The binder covers a patch of the target's beta sheet, where hydrophobic side chains lie among charged ones, and reaches onto a neighbouring helix and the proline-rich tail. The target is small ribosomal subunit protein bS6 from the Bacteroidota/Chlorobiota group, and the binder is a 68-residue minibinder.

Target sequence: MIHTRIYESVIILNATLEDVQIDAEVEKIKDFLQKNGAEVRAVEKWGRRRLAYAIKKKNNGFYVLYEFKAPGDVIAKLERQYHLNENIIRFLTIELDKKALKAKEVGHKMPGSEPPQQPAAAPAADAKGGTK

Starting binder: GPPYPPDNLVMVIDERTGEATSADMPEELAAVIYRAVLSKGLYAEFGDERLRRWREGNRIYVYLEPIQ

Computed backbone of the complex, before any changes:
């Protein structure tokens, strides 16, 4: 029996791509998922955005979310395609277990307002193994 | 381990309340990161960095670690 899971995968496309190129890249990833047995449940284009916390460089990009159901072995294949694609500058893929699915379905977003909040409880850069 | 200085820290989640504070990022991305923490297994690449998490008390700290 093949066990499938639900995933979210965010990609960030090079912001200099024209809209036609963006649409082609979005379809290319969707087609790849379908060819590999994934059930694509949603494709959300979030548009051109910037990662404000990126320290070393500006990260203007076009953001796309894929929600899909697939066997787990598809994820390694998908991320290999991402690495080989020079138009994809960053990506993040997660599995949605029961808790995460519930949070998404009931519309749970991050509660509260935006920082500037920094916890004093994280004392050292080398920290987890070294400072505890 | 957790970042020091704070600019490597992207989110802090209070496990008791489910409330979170994030660095300045698109709201939709923050929601995905939050769901990643709920899913218990996080392996994610952000360019040349990887998302990691660290628990202390009732809080989860989410930070970026260079992949090298």
């Amino acid at each position: 029996m093949i066990h499938t899971r639900i995933y979210e995968s965010v990609i960030i496309l090079n912001a200099t791509l024209e809209d036609v190129q963006i649409d082609a890249e979005v379809e290319k990833i969707k087609d790849f998922l379908q060819k590999n047995g994934a059930e694509v449940r949603a494709v959300e284009k979030w548009g051109r955005r910037r990662l404000a916390y990126a320290i070393k460089k500006k990260n203007n990009g076009f953001y796309v979310l894929y929600e899909f159901k697939a066997p787990g072995d598809v994820i390694a294949k998908l991320e290999r395609q991402y690495h080989l694609n020079e138009n994809i500058i960053r990506f993040l893929t997660i599995e949605l277990d029961k808790k995460a699915l519930k949070a998404k379905e009931v519309g749970h977003k991050m509660p509260g307002s935006e920082p500037p909040q920094q916890p004093a409880a994280a004392p050292a850069a080398d920290a987890k193994g070294g400072t505890k | 381990g957790p970042p020091y200085p704070p600019d490597n820290l992207v989110m802090v989640i209070d496990e008791r309340t489910g409330e979170a504070t994030s660095a300045d990022m698109p709201e939709e991305l923050a929601a995905v990161i939050y769901r990643a923490v709920l899913s218990k297994g996080l392996y994610a690449e952000f360019g040349d960095e990887r998302l990691r998490r660290w628990r202390e008390g009732n809080r989860i700290y989410v930070y970026l670690e260079p992949i090298q």

All structures and outcomes here are computed, not measured, and real binding may differ. Each design is made from the best one so far, called the reference, and compared with it.

Design 1. The binder bearing Phe46 to Trp is predicted to stick to the target about as well as the reference. Phe46, on the binder's third strand, rests against target Arg90, Phe91 and Leu92. The larger indole also reaches target Ile12 and Ile55, and its backbone hydrogen bonds to Arg90. Binder Leu38 leaves target Lys99, however, which may offset these gains. Phe stays.

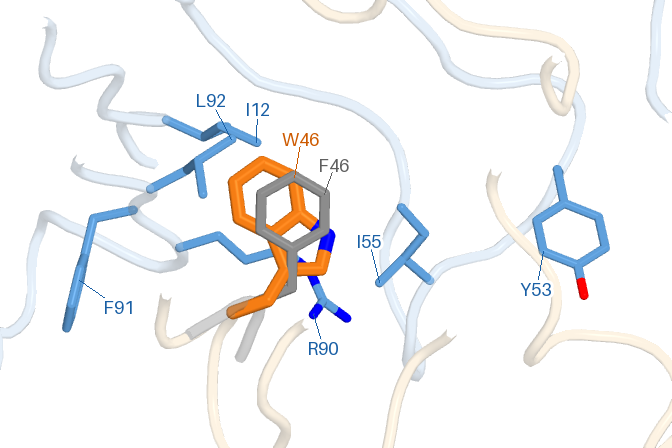
Phe46 to Trp, with the old side chain gray, the new one orange, and target residues including Ile12, Arg90 and Leu92 blue. The close-ups each come from a single predicted structure, whose polar contacts are dashed; some don't hold up in repeat predictions, and the text doesn't count them.

Design 2. The Asn8 to Arg form is expected to grip the target more tightly. This loop residue grazes target Ile55 before and Lys56 after, which explains little. The benefit may be indirect, as binder Pro2, Leu9 and Asp24 now meet target Pro119, Gln118 and Tyr53, respectively. Arg8 is carried forward.

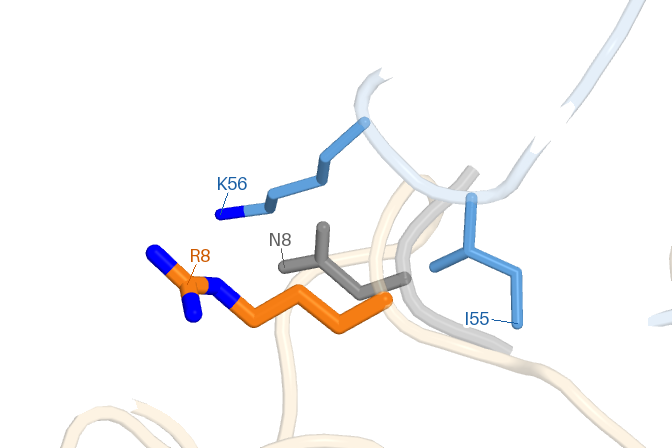
Asn8 to Arg beside target Ile55 and Lys56.

Design 3. Versus the new reference, Phe46 to Trp is modelled to bind about equally well. Either residue contacts target Ile12, Arg90 and Leu92 and makes the backbone hydrogen bond to Arg90. Trp adds target Phe91, but a phenyl ring seems to cover enough of this patch. The reference is unchanged.

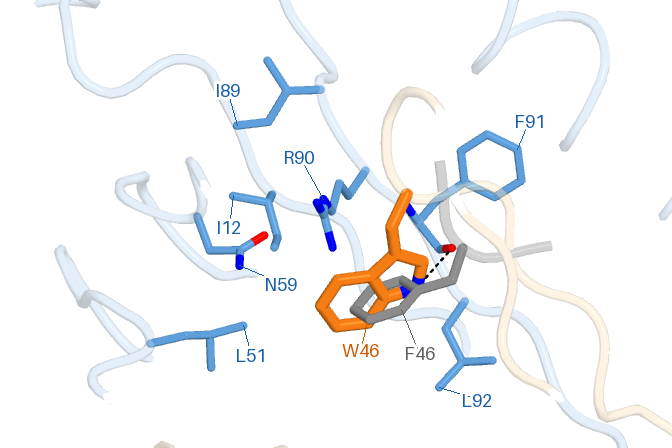
Phe46 to Trp among target Ile12, Arg90, Phe91 and Leu92.

Design 4. The bottom line on Val37 to Ala, Glu56 to Arg and Leu64 to Phe is improved predicted binding. On the fifth strand, position 64 trades target Ile55 for Tyr53, pairing aromatic side chains. On the fourth, Arg56 brushes target Pro119 where Glu had no lasting partner, while helix position 37 has none either way. The aromatic pairing is a plausible contributor, but the effects cannot be separated. All three mutations are kept.

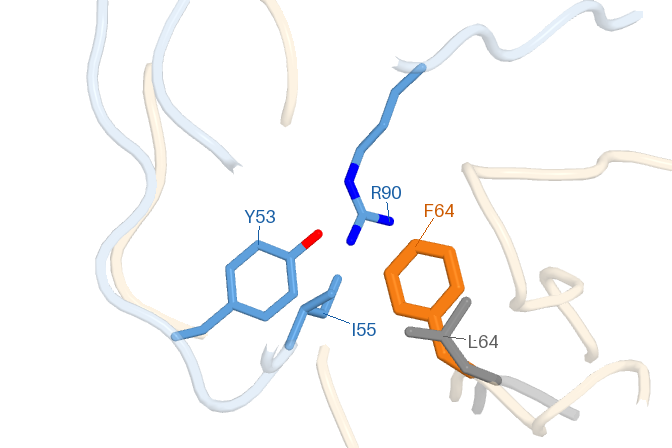
Leu64 to Phe with target Tyr53, Ile55 and Arg90.

Design 5. With Glu45 to Asn in place, computed binding stays about level. Glu45, on the third strand, only skims target His83, Phe91 and Leu92. Asn is similarly loose near target Glu79, Phe91, Leu92 and Thr93, so the negative charge seems dispensable here. Glu stays.

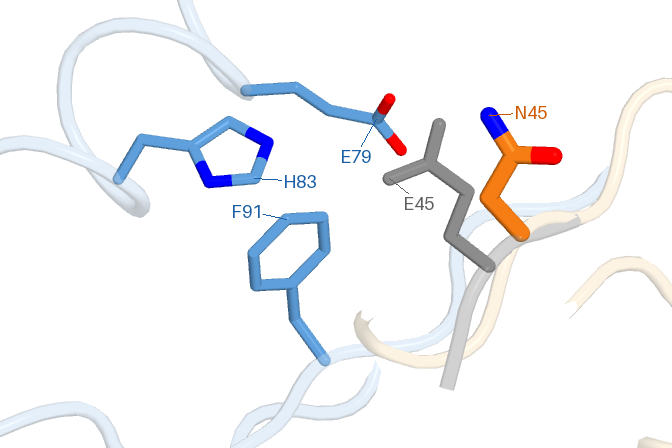
Glu45 to Asn near target Glu79, His83 and Phe91.

Design 6. With Asp24 to Tyr, Ala30 to Tyr, Ala44 to Tyr and Glu45 to Gly, the binder appears in the prediction to bind less tightly. Loop position 24 keeps target Ala52. On the helix, Tyr30 spreads over target His108 through Pro111 and hydrogen bonds to His108, while Tyr44 reaches target Glu79. Yet binder Met11 and Tyr34 lose target Met110. The added bulk may displace useful packing, or the flexible Gly45 may loosen the third strand. None is kept.

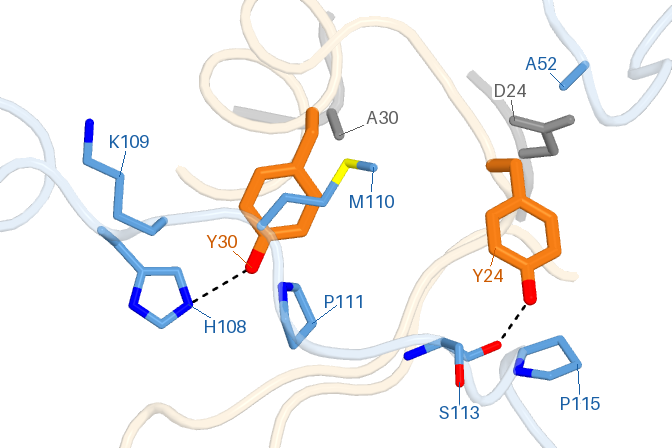
Asp24 to Tyr and Ala30 to Tyr with target Ala52, His108 and Met110.

Design 7. The binder bearing Val10 to Ile, Lys40 to Ala, Tyr43 to Glu and Phe46 to Trp is predicted to stick better than the reference. Position 46 exchanges target Leu51 and Ile55 for Phe91 and Leu92 and loses its backbone hydrogen bond. On the first strand, Ile10 eases off target Tyr53. Loop position 40 keeps its backbone hydrogen bond to target Asp97, and 43 still grazes target Thr93. Elsewhere, binder Gly18 hydrogen bonds to target His108 and binder Pro26 meets target Tyr63. No single mutation can be credited, and all four go forward.

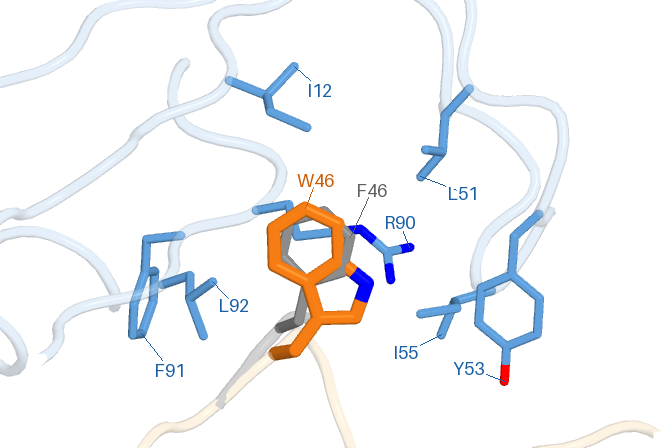
Phe46 to Trp with target Ile12, Leu51, Ile55, Phe91 and Leu92.

Design 8. The Glu45 to Arg form is expected to grip less tightly. In this reference, Glu45 hydrogen bonds to target His83 and lies against Phe91, though close to the like-charged target Glu79. Arg removes that repulsion but engages none of them firmly. Since Asn was tolerated earlier, the length or positive charge of Arg may be the difficulty. Glu stays.

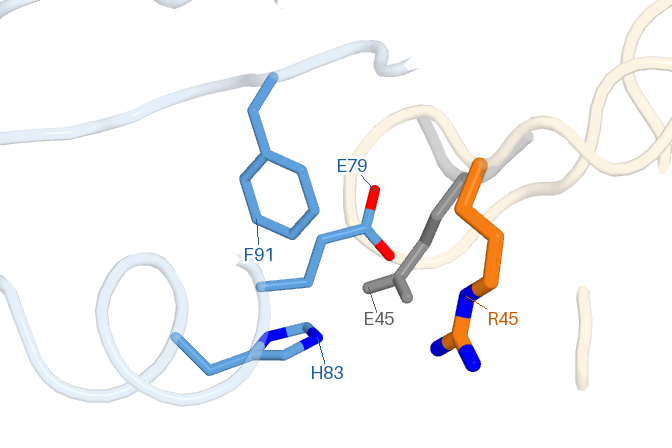
Glu45 to Arg near target Glu79, His83 and Phe91.

Design 9. Versus the reference, Trp46 to Phe is modelled to bind about equally well. Phe holds the same partners, adds target Asn59 and regains the backbone hydrogen bond to Arg90. Binder Glu49 forms a salt bridge with target Arg90, while binder Glu45 lets go of target His83 and Phe91. Trp stays, though it probably did not drive the gain in design 7.

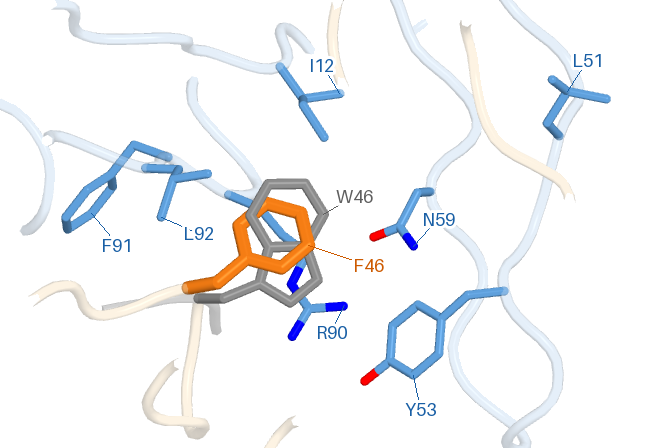
Trp46 to Phe among target Ile12, Asn59, Arg90 and Leu92.

Design 10. The bottom line on Pro5 to Ser, Val32 to Met and Ser39 to Ala is far poorer predicted binding. Val32 sits on the helix against target Val10, Trp46 and Ile94. The longer Met loses that tryptophan and extends to target Glu8, Ser9, Leu65 and Leu92, possibly crowding the sheet. Ala39 lacks the hydroxyl that bonded its loop to the backbone of target Glu95. Around Ser5, the binder's opening loop loses packing against target Gln118. Any of these could matter, and all three mutations are dropped.

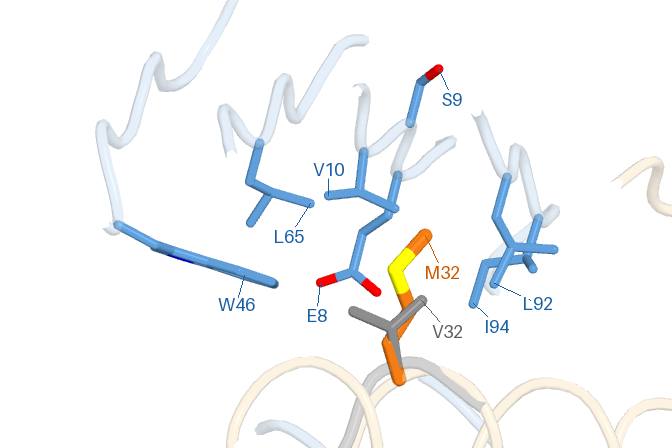
Val32 to Met over target Val10, Trp46, Leu65 and Ile94.

Design 11. With Glu49 to His in place, computed binding rises. Glu49, on the fourth strand, only brushes target Tyr53, and His has no lasting partner, so local contacts do not explain the gain. Farther away, binder Glu15 gains a salt bridge with target Lys99 and binder Gly18 loses its bond to target His108. His49 joins the reference.

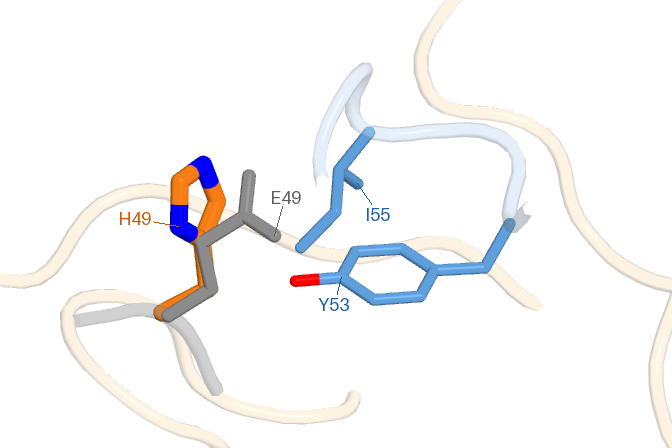
Glu49 to His with target Tyr53 and Ile55.

Design 12. With Met11 to Arg, the modelled binder appears to bind far less tightly. Met11, on the first strand, lightly touches target Pro116, whereas Arg finds no steady partner. Binder Tyr4 and Pro6 lose target Gln118, and binder Leu9 loses target Pro116. A charge here may unsettle the surface on which the target's tail lies. Met stays.

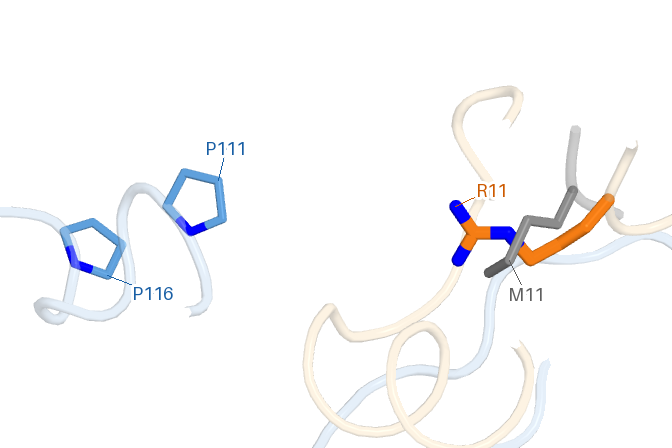
Met11 to Arg with target Pro111 and Pro116.

Design 13. The binder bearing Ala20 to Met is predicted to stick about as well as the reference. This second-strand position swaps glancing contact with target Met110 and Pro111 for packing against His108, apparently an even trade. Ala stays.

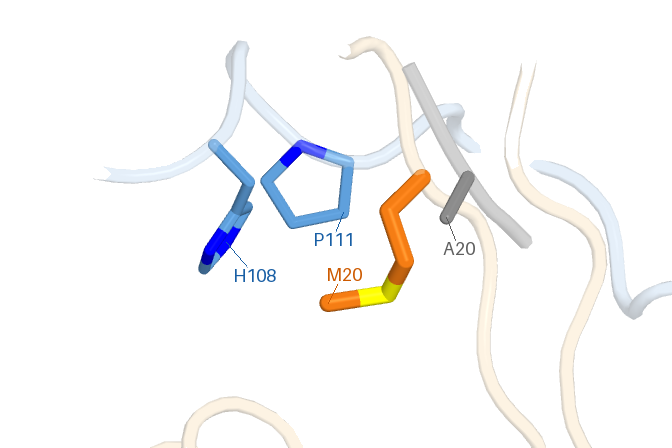
Ala20 to Met beside target His108 and Pro111.

Design 14. The form with Glu15 to Asp, Pro26 to Ile and Glu45 to Asn is expected to grip far less tightly. It cannot be placed reliably on the target, so its contacts are unknown. Asn45 alone was tolerated in an earlier reference, which casts some suspicion on the two loop mutations. The shorter Asp might miss target Lys99, and Ile lacks the rigid ring that rested on target Arg49 and Tyr63. None is kept.

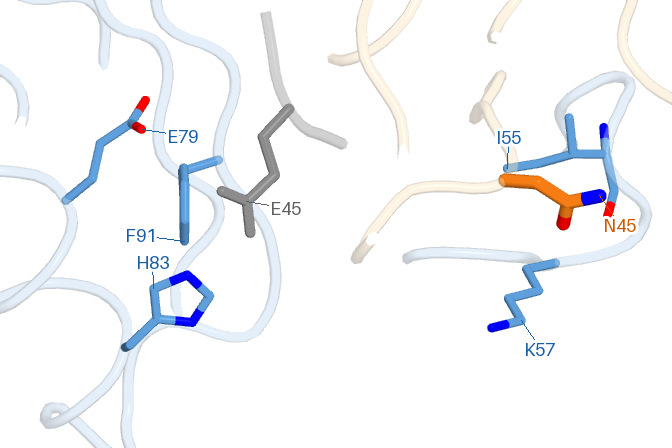
Glu45 to Asn, laid onto the earlier design's pose, with target Glu79, His83 and Phe91.

Design 15. Versus the reference, Gly47 to Arg is modelled to bind far worse. Arg presses against target Arg90, which Gly only grazed, and binder Glu15 and Leu38 both lose target Lys99. This loop between strands may need glycine's backbone freedom, and adjacent positive charges could add a penalty. Gly stays.

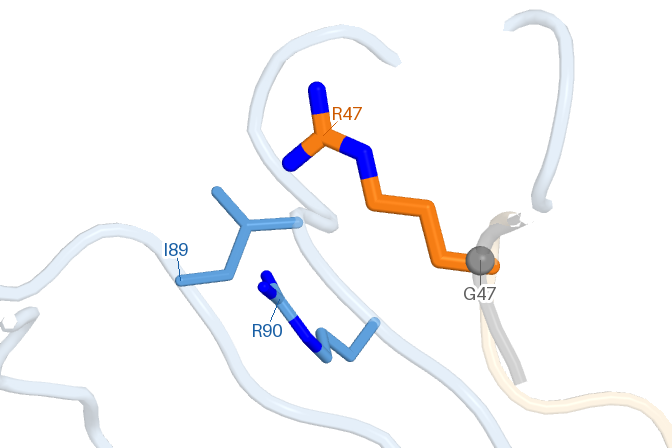
Gly47 to Arg beside target Ile89 and Arg90.

Design 16. The bottom line on Tyr4 to Ala, Val12 to Leu, Gly47 to Asp and Phe64 to Met is far poorer predicted binding. Loop position 4 loses target Gln118, and strand position 12 loses target Pro116. Met64 reaches target Tyr53, which Phe64 no longer held, while Asp47 merely skims target Lys56, Ile89 and Phe91. Poor results with either charge at 47 fit a need for glycine, although the other mutations confound this case. All are dropped.

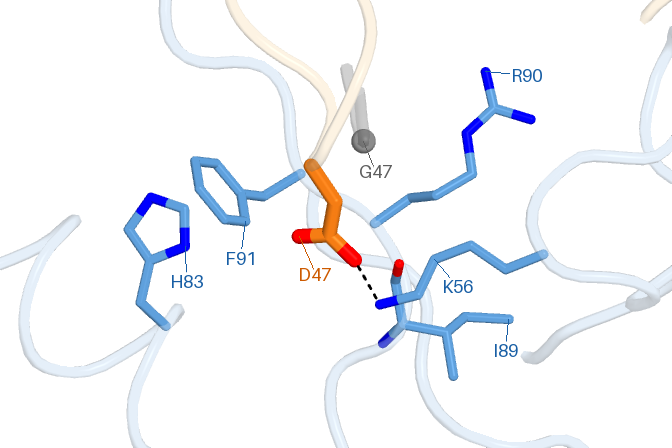
Gly47 to Asp near target Lys56, Ile89, Arg90 and Phe91.

The best overall is design 11, predicted to bind far better than the start, with a confidently modelled interface. It carries Asn8 to Arg, Val10 to Ile, Val37 to Ala, Lys40 to Ala, Tyr43 to Glu, Phe46 to Trp, Glu49 to His, Glu56 to Arg and Leu64 to Phe.

Final binder: GPPYPPDRLIMVIDERTGEATSADMPEELAAVIYRAALSAGLEAEWGDHRLRRWRRGNRIYVYFEPIQ

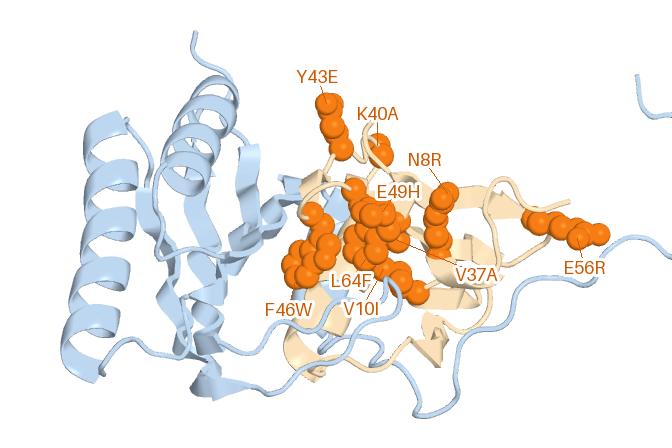
The final complex, with the target pale blue, the binder pale orange, and side chains that differ from the start as orange spheres.

The predictions favor a binder that covers the target's sheet with compact hydrophobic residues, Val32 and Ala36 against target Ile94, and with either Phe or Trp at 46 against target Ile12 and Arg90 through Leu92. Polar contacts border this core, although none is tested alone: binder Glu28, Arg35 and Glu15 pair with target Arg49, Glu8 and Lys99, and binder Ser39 bonds to the backbone of target Glu95. Target Pro116 through Pro119 lie on largely nonpolar and aromatic binder residues, including Tyr4, Leu9, Val12 and Tyr61.

The predictions also favor Arg8 and His49 in the binder, despite little direct contact, and keeping Met11 and Gly47. They disfavor Arg at 11, 45 or 47 and, less certainly because the mutations came in groups, a longer side chain at 32, the loss of Pro26 or Ser39, and several added tyrosines at once.